Student: The target is a bacterial Fe-S cluster assembly protein of the SUF system. Its sequence is: MSDHPISKNDEVERTRSSDEAAPTPAADESPCAQKENVVEPRDIEELKQDVVAVLQTVYDPEIPVNIQELGMIYDVTVSPEQDVLIQMTLTSPACPVAGSLPGEVEMKVAGVQGVRQAKVELVWDPPWTPDMMSEAAKLRLNMF

The starting design, an 82-residue minibinder, is: SPPKYSLSYYKRLKKRNLRLYKKFDRLYKKYYRKYKKYYKKKGPKGSAYYRAKARLYWLKAWYYELEAEKALRDIKKILAAQ

The two are predicted to dock like this:
Amino acid sequence: MSDHPISKNDEVERTRSSDEAAPTPAADESPCAQKENVVEPRDIEELKQDVVAVLQTVYDPEIPVNIQELGMIYDVTVSPEQDVLIQMTLTSPACPVAGSLPGEVEMKVAGVQGVRQAKVELVWDPPWTPDMMSEAAKLRLNMF
Amino acid sequence: SPPKYSLSYYKRLKKRNLRLYKKFDRLYKKYYRKYKKYYKKKGPKGSAYYRAKARLYWLKAWYYELEAEKALRDIKKILAAQ
Repeated sequence: MSDHPISKNDEVERTRSSDEAAPTPAADESPCAQKENVVEPRDIEELKQDVVAVLQTVYDPEIPVNIQELGMIYDVTVSPEQDVLIQMTLTSPACPVAGSLPGEVEMKVAGVQGVRQAKVELVWDPPWTPDMMSEAAKLRLNMF
Repeated sequence: SPPKYSLSYYKRLKKRNLRLYKKFDRLYKKYYRKYKKYYKKKGPKGSAYYRAKARLYWLKAWYYELEAEKALRDIKKILAAQ
């Protein structure tokens, strides 16, 4: 295994997505992530469950599996003030310009009733690998 | 932790996963070439199908490569315990 690499000289071995760094049209990135209004108090655990449910409606643009099942969500934090922080990664370190997925996540989470404001923080450590996918995701992609 | 199955099981598993890795690596390269060709001809919208296919096959190739590596590690553990 270690001496049979199919390393590509023109790509980063583990991230292979450097081939995908070729320019695509930049998406306009204007996510409305902050909703600075007074929100009705909610049970924090119930709010977190609703946020997690919304994340399951967000899909990677190229892999037909939602980002939760892909293992792209590293942490979901809901403060007592009902502020939500999503720490997530991308399946490719060569993120397309605009980063439309983080904006979509922020907008959808901010739309959950009771969320005061939502923020996405991109994290790159640990780097994403296919082992982070759920068993359901692997089954859906016929990876077994 | 010690491997749960026999040496022959992990050898078959490694061989299977390497075969699948090679299959999906070939598909990835095929569709990536198509993506580049159609991007030049038709731009990002006209090549999007090939990019998505290339990405999916790249992911599958990576997965099976990792599974073959795991099987090899289990083989090495069994052999070291002899």

Where does it sit?

Tutor: Mainly its second helix lies across the target's loop residues E62, I63 and T91 and a largely hydrophobic patch including W128, P130, M133, L141 and M143. Every structure and binding outcome here is a prediction, with no experimental measurement behind it.

Student: In the binder, R51 forms a salt bridge with target E62, L66 rests on target P130, and A68 grazes target M1. Should R51I/L66F/A68E count as a gain-of-binding mutant?

Tutor: No, it is predicted to lose binding heavily, and no reliable pose emerges. Isoleucine cannot pair with a carboxylate, which may contribute, though the three swaps can't be separated.

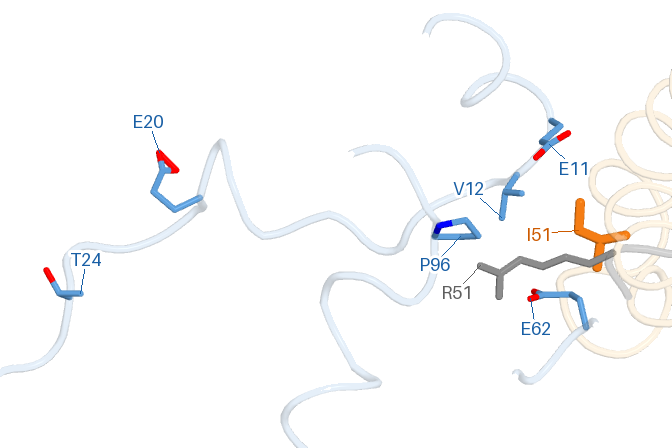
R51I near target E62 and P96, with the old side chain gray, the new one orange and target residues blue. These views use one predicted model apiece and draw its polar contacts as dashes; some don't hold up in repeat predictions, and the text doesn't count them.

Student: R55 pairs with target E62 and hydrogen-bonds to target T91, while K29 and A61 make no lasting contact. What is the net effect of K29N/R55D/A61I?

Tutor: A large predicted loss, with no dependable placement. Aspartate would bring negative charge toward that glutamate, making R55D the natural suspect.

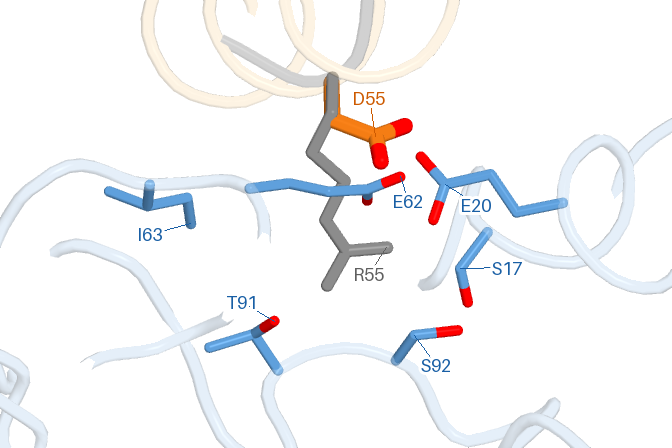
R55D overlaid on the earlier pose, near target E62, I63 and T91.

Student: R51I/R55K/E65L/E69A replaces both arginines at target E62, plus two glutamates beside target M1. Would you expect it to destabilise the complex?

Tutor: Yes, severely, and the modelled pose is uncertain. Lysine keeps one positive charge, but may not substitute for two arginines and their broad hydrogen-bonding ends.

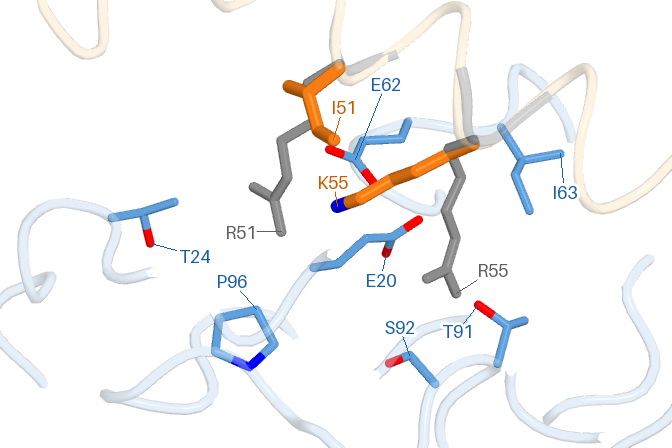
R55K and R51I overlaid on the earlier pose, near target E62 and T91.

Student: Y32H/P44K/R51K/Y64L changes two residues without target contacts, the R51 salt bridge, and Y64, which hydrogen-bonds to the backbone of target N142 and F144. Is it worse at binding?

Tutor: Yes, far worse in the prediction. The binder shifts, K51 only brushes target E62, and A52 loses contact with it. L64, lacking a hydroxyl, drops both hydrogen bonds and hardly reaches target M143. Loosening two separate anchors probably explains the cost.

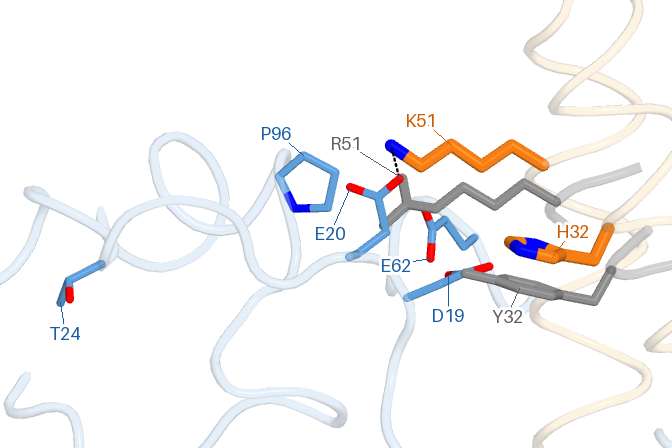
R51K and Y32H, with target E20, E62 and P96.

Student: Y63 lies against target P130, K138 and M143, Y28 grazes target E11, and K53 has no steady partner. How does Y28H/K53Q/Y63F affect the favourability of binding?

Tutor: It goes up in the prediction, so this becomes the current lead. F63 keeps those contacts and adds target F144, L56 now meets target L141, and H28 and Q53 make no steady contact. A ring without a hydroxyl may suit this greasy patch, though Y63F isn't tested alone.

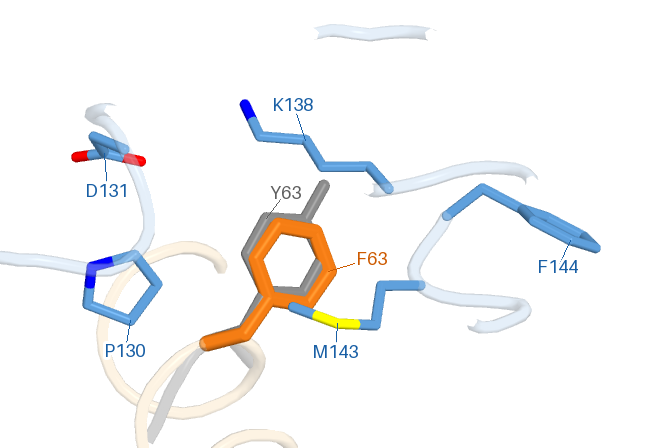
Y63F among target P130, K138, M143 and F144.

Student: Binder R16 hydrogen-bonds to the backbone of target F144, R55 holds target E62, and L59 nestles among target I63, W128, P130, M133 and M143. Which binds more tightly, R16I/R55E/L59T or the current lead?

Tutor: The current lead, by a wide predicted margin. The mutant finds no convincing pose. Glutamate probably repels target E62, and threonine is small and polar for that hydrophobic hollow.

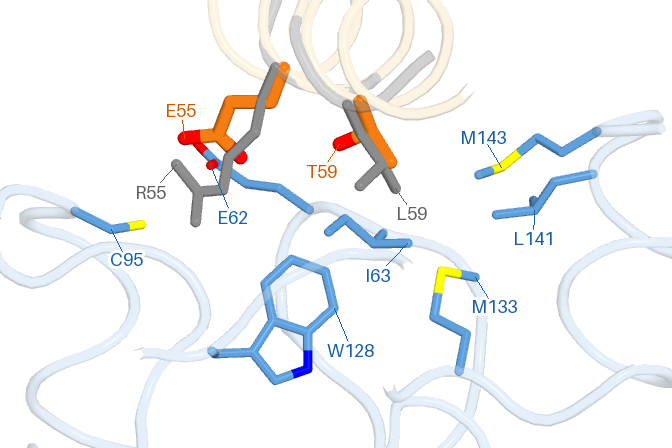
L59T and R55E overlaid on the earlier pose, near target E62, W128 and M133.

Student: W58 skims target T91 and S92, L59 fills the hollow, and target D131 lies near like-charged E67 while pairing with K70. Does W58F/L59I/E67L/K70F gain binding?

Tutor: No, predicted binding falls sharply, leaving no trustworthy pose. Any relief from removing E67 comes with a lost salt bridge, and isoleucine, branching nearer the backbone, may fit the hollow poorly.

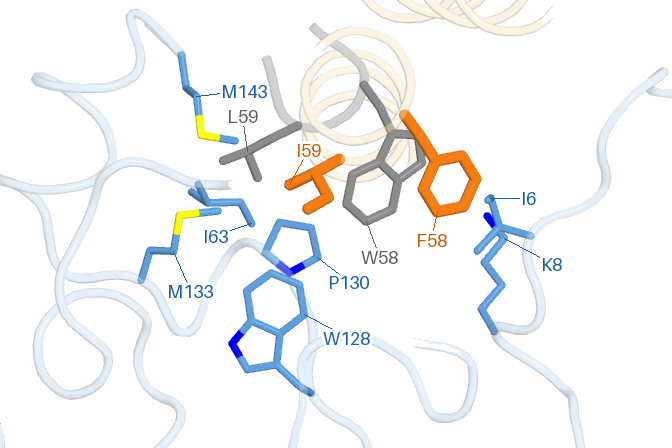
L59I and W58F, with target I63, W128 and M133.

Student: A52 touches target E62, Q53 has no partner, W62 covers target W128, T129 and P130, and F63 reaches target F144. What is the net effect of A52S/Q53K/W62Y/F63Y?

Tutor: A predicted loss. The pose moves, S52 keeps its contact, and K60 gains packing on target L141. But Y62 retains only target P130, and Y63 lets go of target F144. Tryptophan's larger ring plausibly covers this surface better.

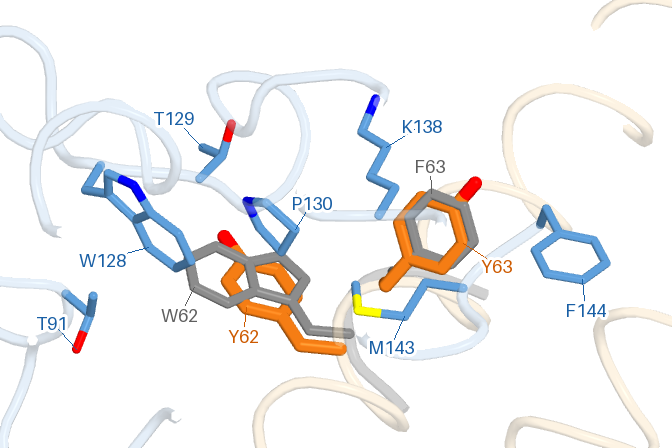
F63Y and W62Y beside target W128, P130 and F144.

Student: A52L/K60N/F63L/L66R alters the alanine at target E62, the lysine bonded to target L141's backbone, and two residues on target P130. Would it destabilise the complex?

Tutor: Yes, it is likely destabilised greatly, with no settled pose. Asparagine may be too short to reach that backbone, and leucine lacks phenylalanine's broad face.

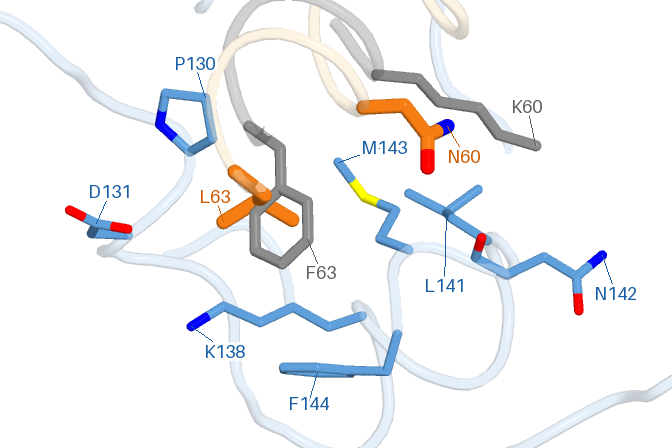
F63L and K60N near target P130, L141 and M143.

Student: R51L/L59F/F63V/L66V replaces a salt bridge to target E62 and three hydrophobic residues around target P130. Is it worse than the current lead?

Tutor: Yes, predicted to be much worse, and its position is unresolved. Besides the lost charge, shape may matter: phenylalanine could crowd the hollow while the valines leave gaps.

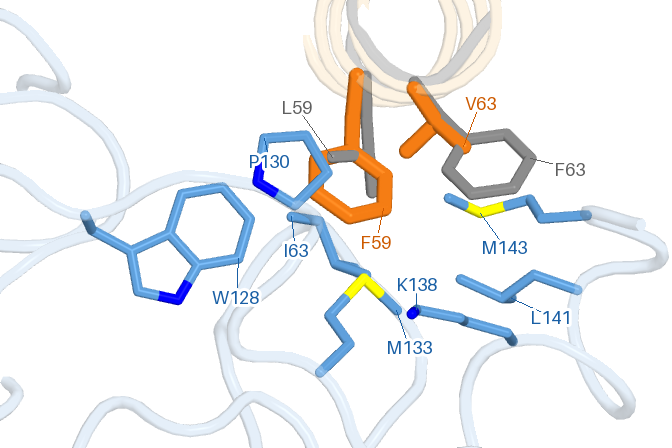
L59F and F63V overlaid on the earlier pose, near target W128, P130 and M143.

Student: R51 and K70 pair with target E62 and D131, while F63 and L66 lean on target P130. How does R51E/F63I/L66F/K70G affect the favourability of binding?

Tutor: The computed favourability drops steeply, without a credible pose. Both salt-bridging side chains are gone, and glycine tends to weaken helices, so the hydrophobic swaps needn't be responsible.

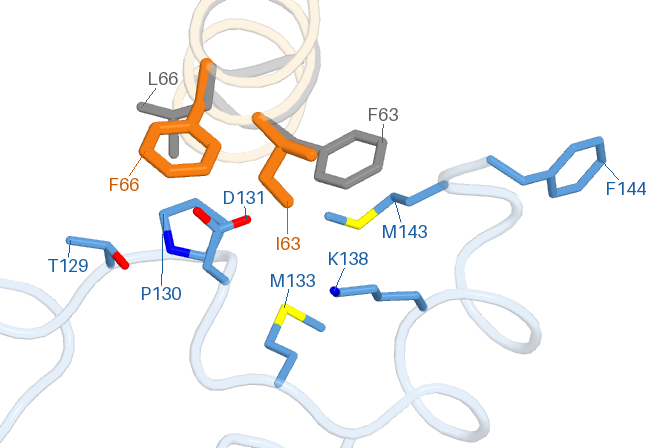
F63I and L66F overlaid on the earlier pose, near target P130 and D131.

Student: Y32L/K37Y/K45A/Y49P changes only residues without steady target contacts. Which binds more tightly, this mutant or the current lead?

Tutor: The mutant is predicted to, and becomes the current lead. The new residues also stay off the target, but the pose adjusts and R55 gains contact with target I63. The swaps might alter how the binder's helices sit together, although the contacts don't really explain the gain.

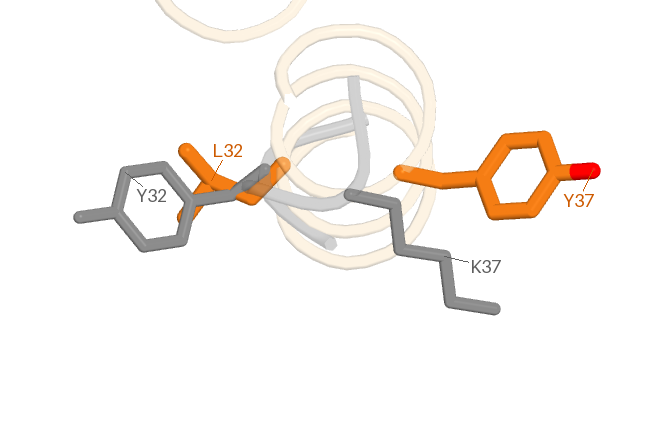
Y32L and K37Y, with no target residue close enough to draw.

Student: R55 now touches target E62, I63 and T91, W58 skims target T91 and S92, and F63 meets target F144. Is R55K/W58F/F63Y a gain-of-binding mutant?

Tutor: No, a large loss is predicted. K55 keeps arginine's partners and adds a salt bridge to target D60, and F58 meets the target's R16. However, the binder shifts, Y63 loses target F144, and L59 loses target P130, M133 and M143. An extra salt bridge apparently cannot repay that hydrophobic packing.

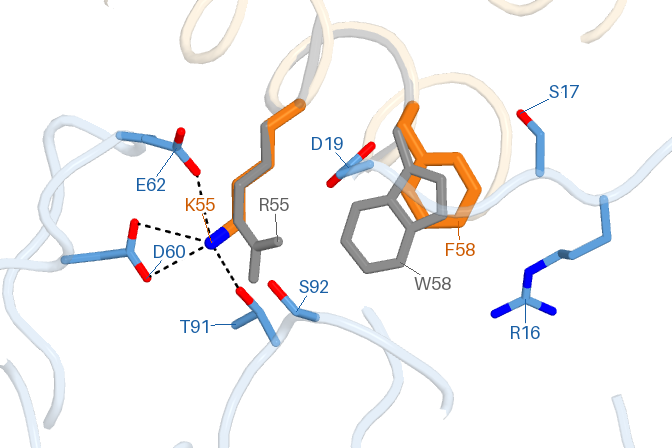
R55K and W58F near target R16, D60 and E62, with the old binder overlaid on the new pose.

Student: S6, K42 and K76 have no lasting target partners. What is the net effect of S6P/K42L/K76E?

Tutor: Essentially none is predicted, so the current lead stays. The pose moves, but the new residues remain off the interface, which probably explains why even a charge reversal is tolerated.

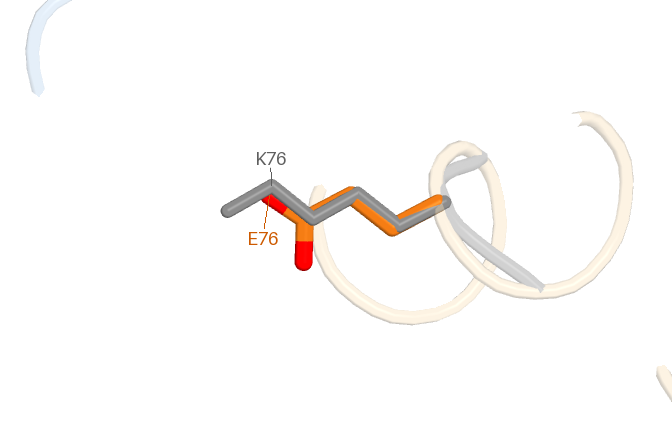
K76E with the old binder overlaid on the new pose and no target residue nearby.

Student: Y9, K22 and S47 also lack steady target contacts. Would Y9F/K22R/S47A destabilise the complex?

Tutor: No, stability likely stays about the same, and the swaps aren't kept. They are chemically mild and form no steady contacts, despite a shift in pose.

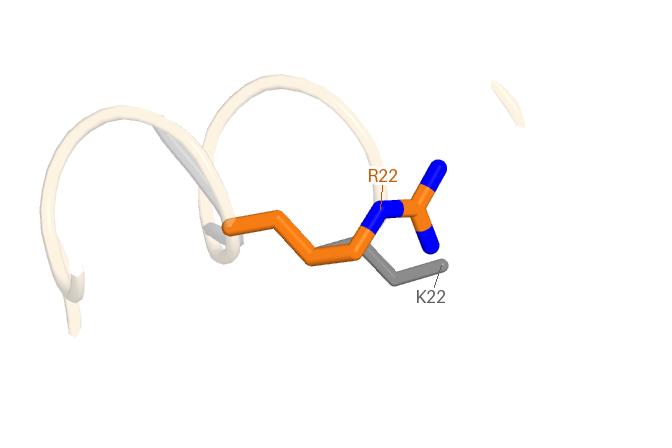
K22R with the old binder overlaid on the new pose and no target residue nearby.

Student: R51Y/R55N/F63M/E67H replaces both arginines at target E62, the ring on target M143, and the glutamate near target D131. Is it worse at binding?

Tutor: Yes, far worse by prediction, with no reliable placement. Neutral side chains cannot supply the salt bridges, and flexible methionine may imitate the ring poorly.

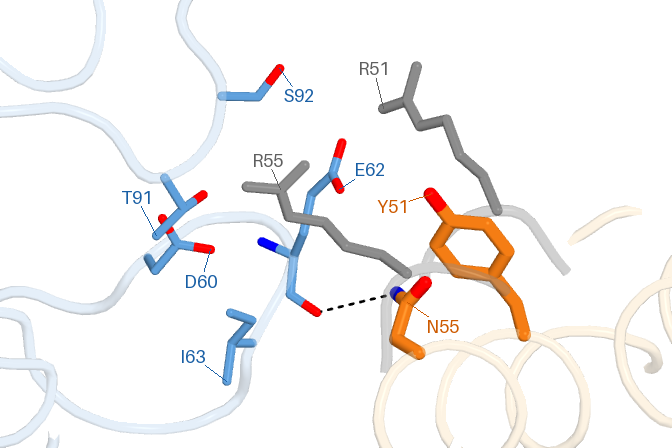
R55N and R51Y near target D60, E62 and T91.

Student: R51, A52 and R55 surround target E62, and L59 occupies the hollow. How does R51Y/A52L/R55Y/L59K affect the favourability of binding?

Tutor: It is predicted to fall greatly, and the pose is indeterminate. The glutamate loses its charged partners, while lysine would probably bury a charge among hydrophobic residues.

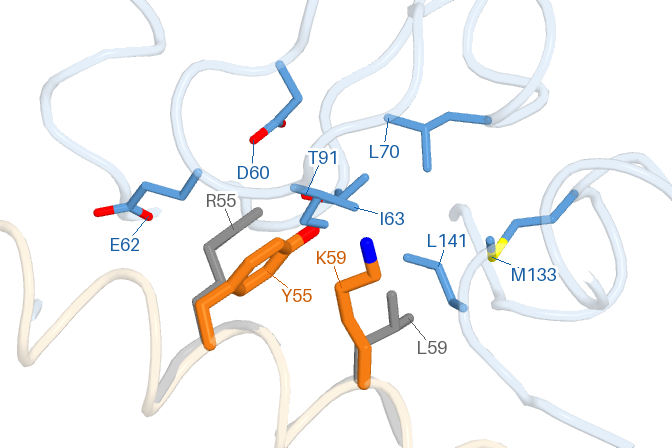
R55Y and L59K overlaid on the earlier pose, near target E62, I63 and M133.

Student: Binder R16 bonds to target F144, R55 and K70 pair with target E62 and D131, and L66 rests on target P130. Which binds more tightly, R16W/R55H/L66M/K70N or the current lead?

Tutor: The current lead is expected to, by far. In a shifted pose, H55 hydrogen-bonds to target E62 and T91, M66 spreads over target T129, P130 and D131, and E67 moves away from that aspartate. Yet two salt bridges vanish, W16 loses the backbone bond, and L59 leaves target P130. Those losses probably dominate.

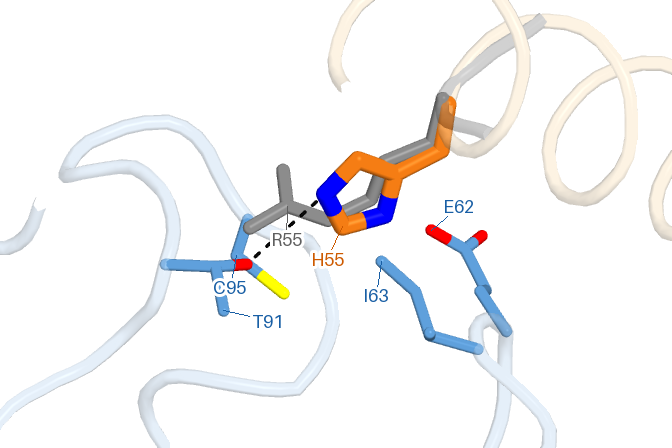
R55H near target E62, I63 and T91, with the old binder overlaid on the new pose.

Student: Which design comes out best overall?

Tutor: The one carrying Y28H/K53Q/Y63F and Y32L/K37Y/K45A/Y49P, predicted to bind far better than the start, with a confidently modelled interface. Its sequence is: SPPKYSLSYYKRLKKRNLRLYKKFDRLHKKYLRKYKYYYKKKGPAGSAPYRAQARLYWLKAWFYELEAEKALRDIKKILAAQ

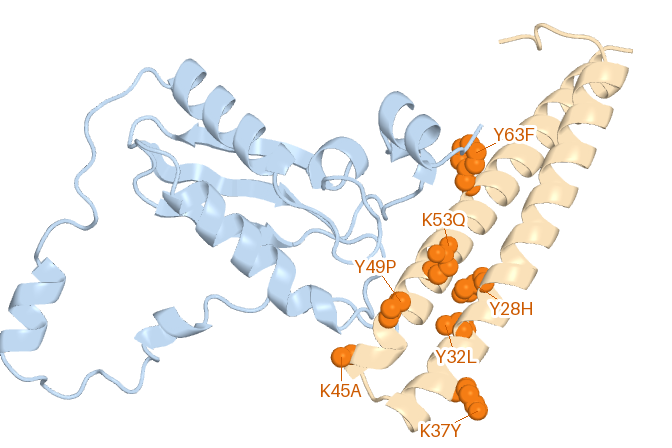
The final complex, with the target pale blue, the binder pale orange and side chains that differ from the start as orange spheres.

Student: So what does this target want from a binder?

Tutor: The predictions favour a helix with hydrophobic packing between charged anchors. L59 fills the hollow beside target I63, W128 and M133, W62 and L66 cover target P130, and F63 reaches target M143 and F144, where tyrosine consistently misses the latter. Arginines at 51 and 55 pair with target E62, with small A52 alongside, and K70 pairs with target D131. Binder R16, K60 and Y64 supply hydrogen bonds to the target's backbone between L141 and F144.

They disfavour acidic or neutral replacements for those arginines, and even lysine appears only in poorer mutants. The same goes for resizing L59, making it polar, or trading the ring at 63 for an aliphatic chain. Positions away from the interface look more forgiving. Since every mutant combines several swaps, these single-position preferences remain inferences.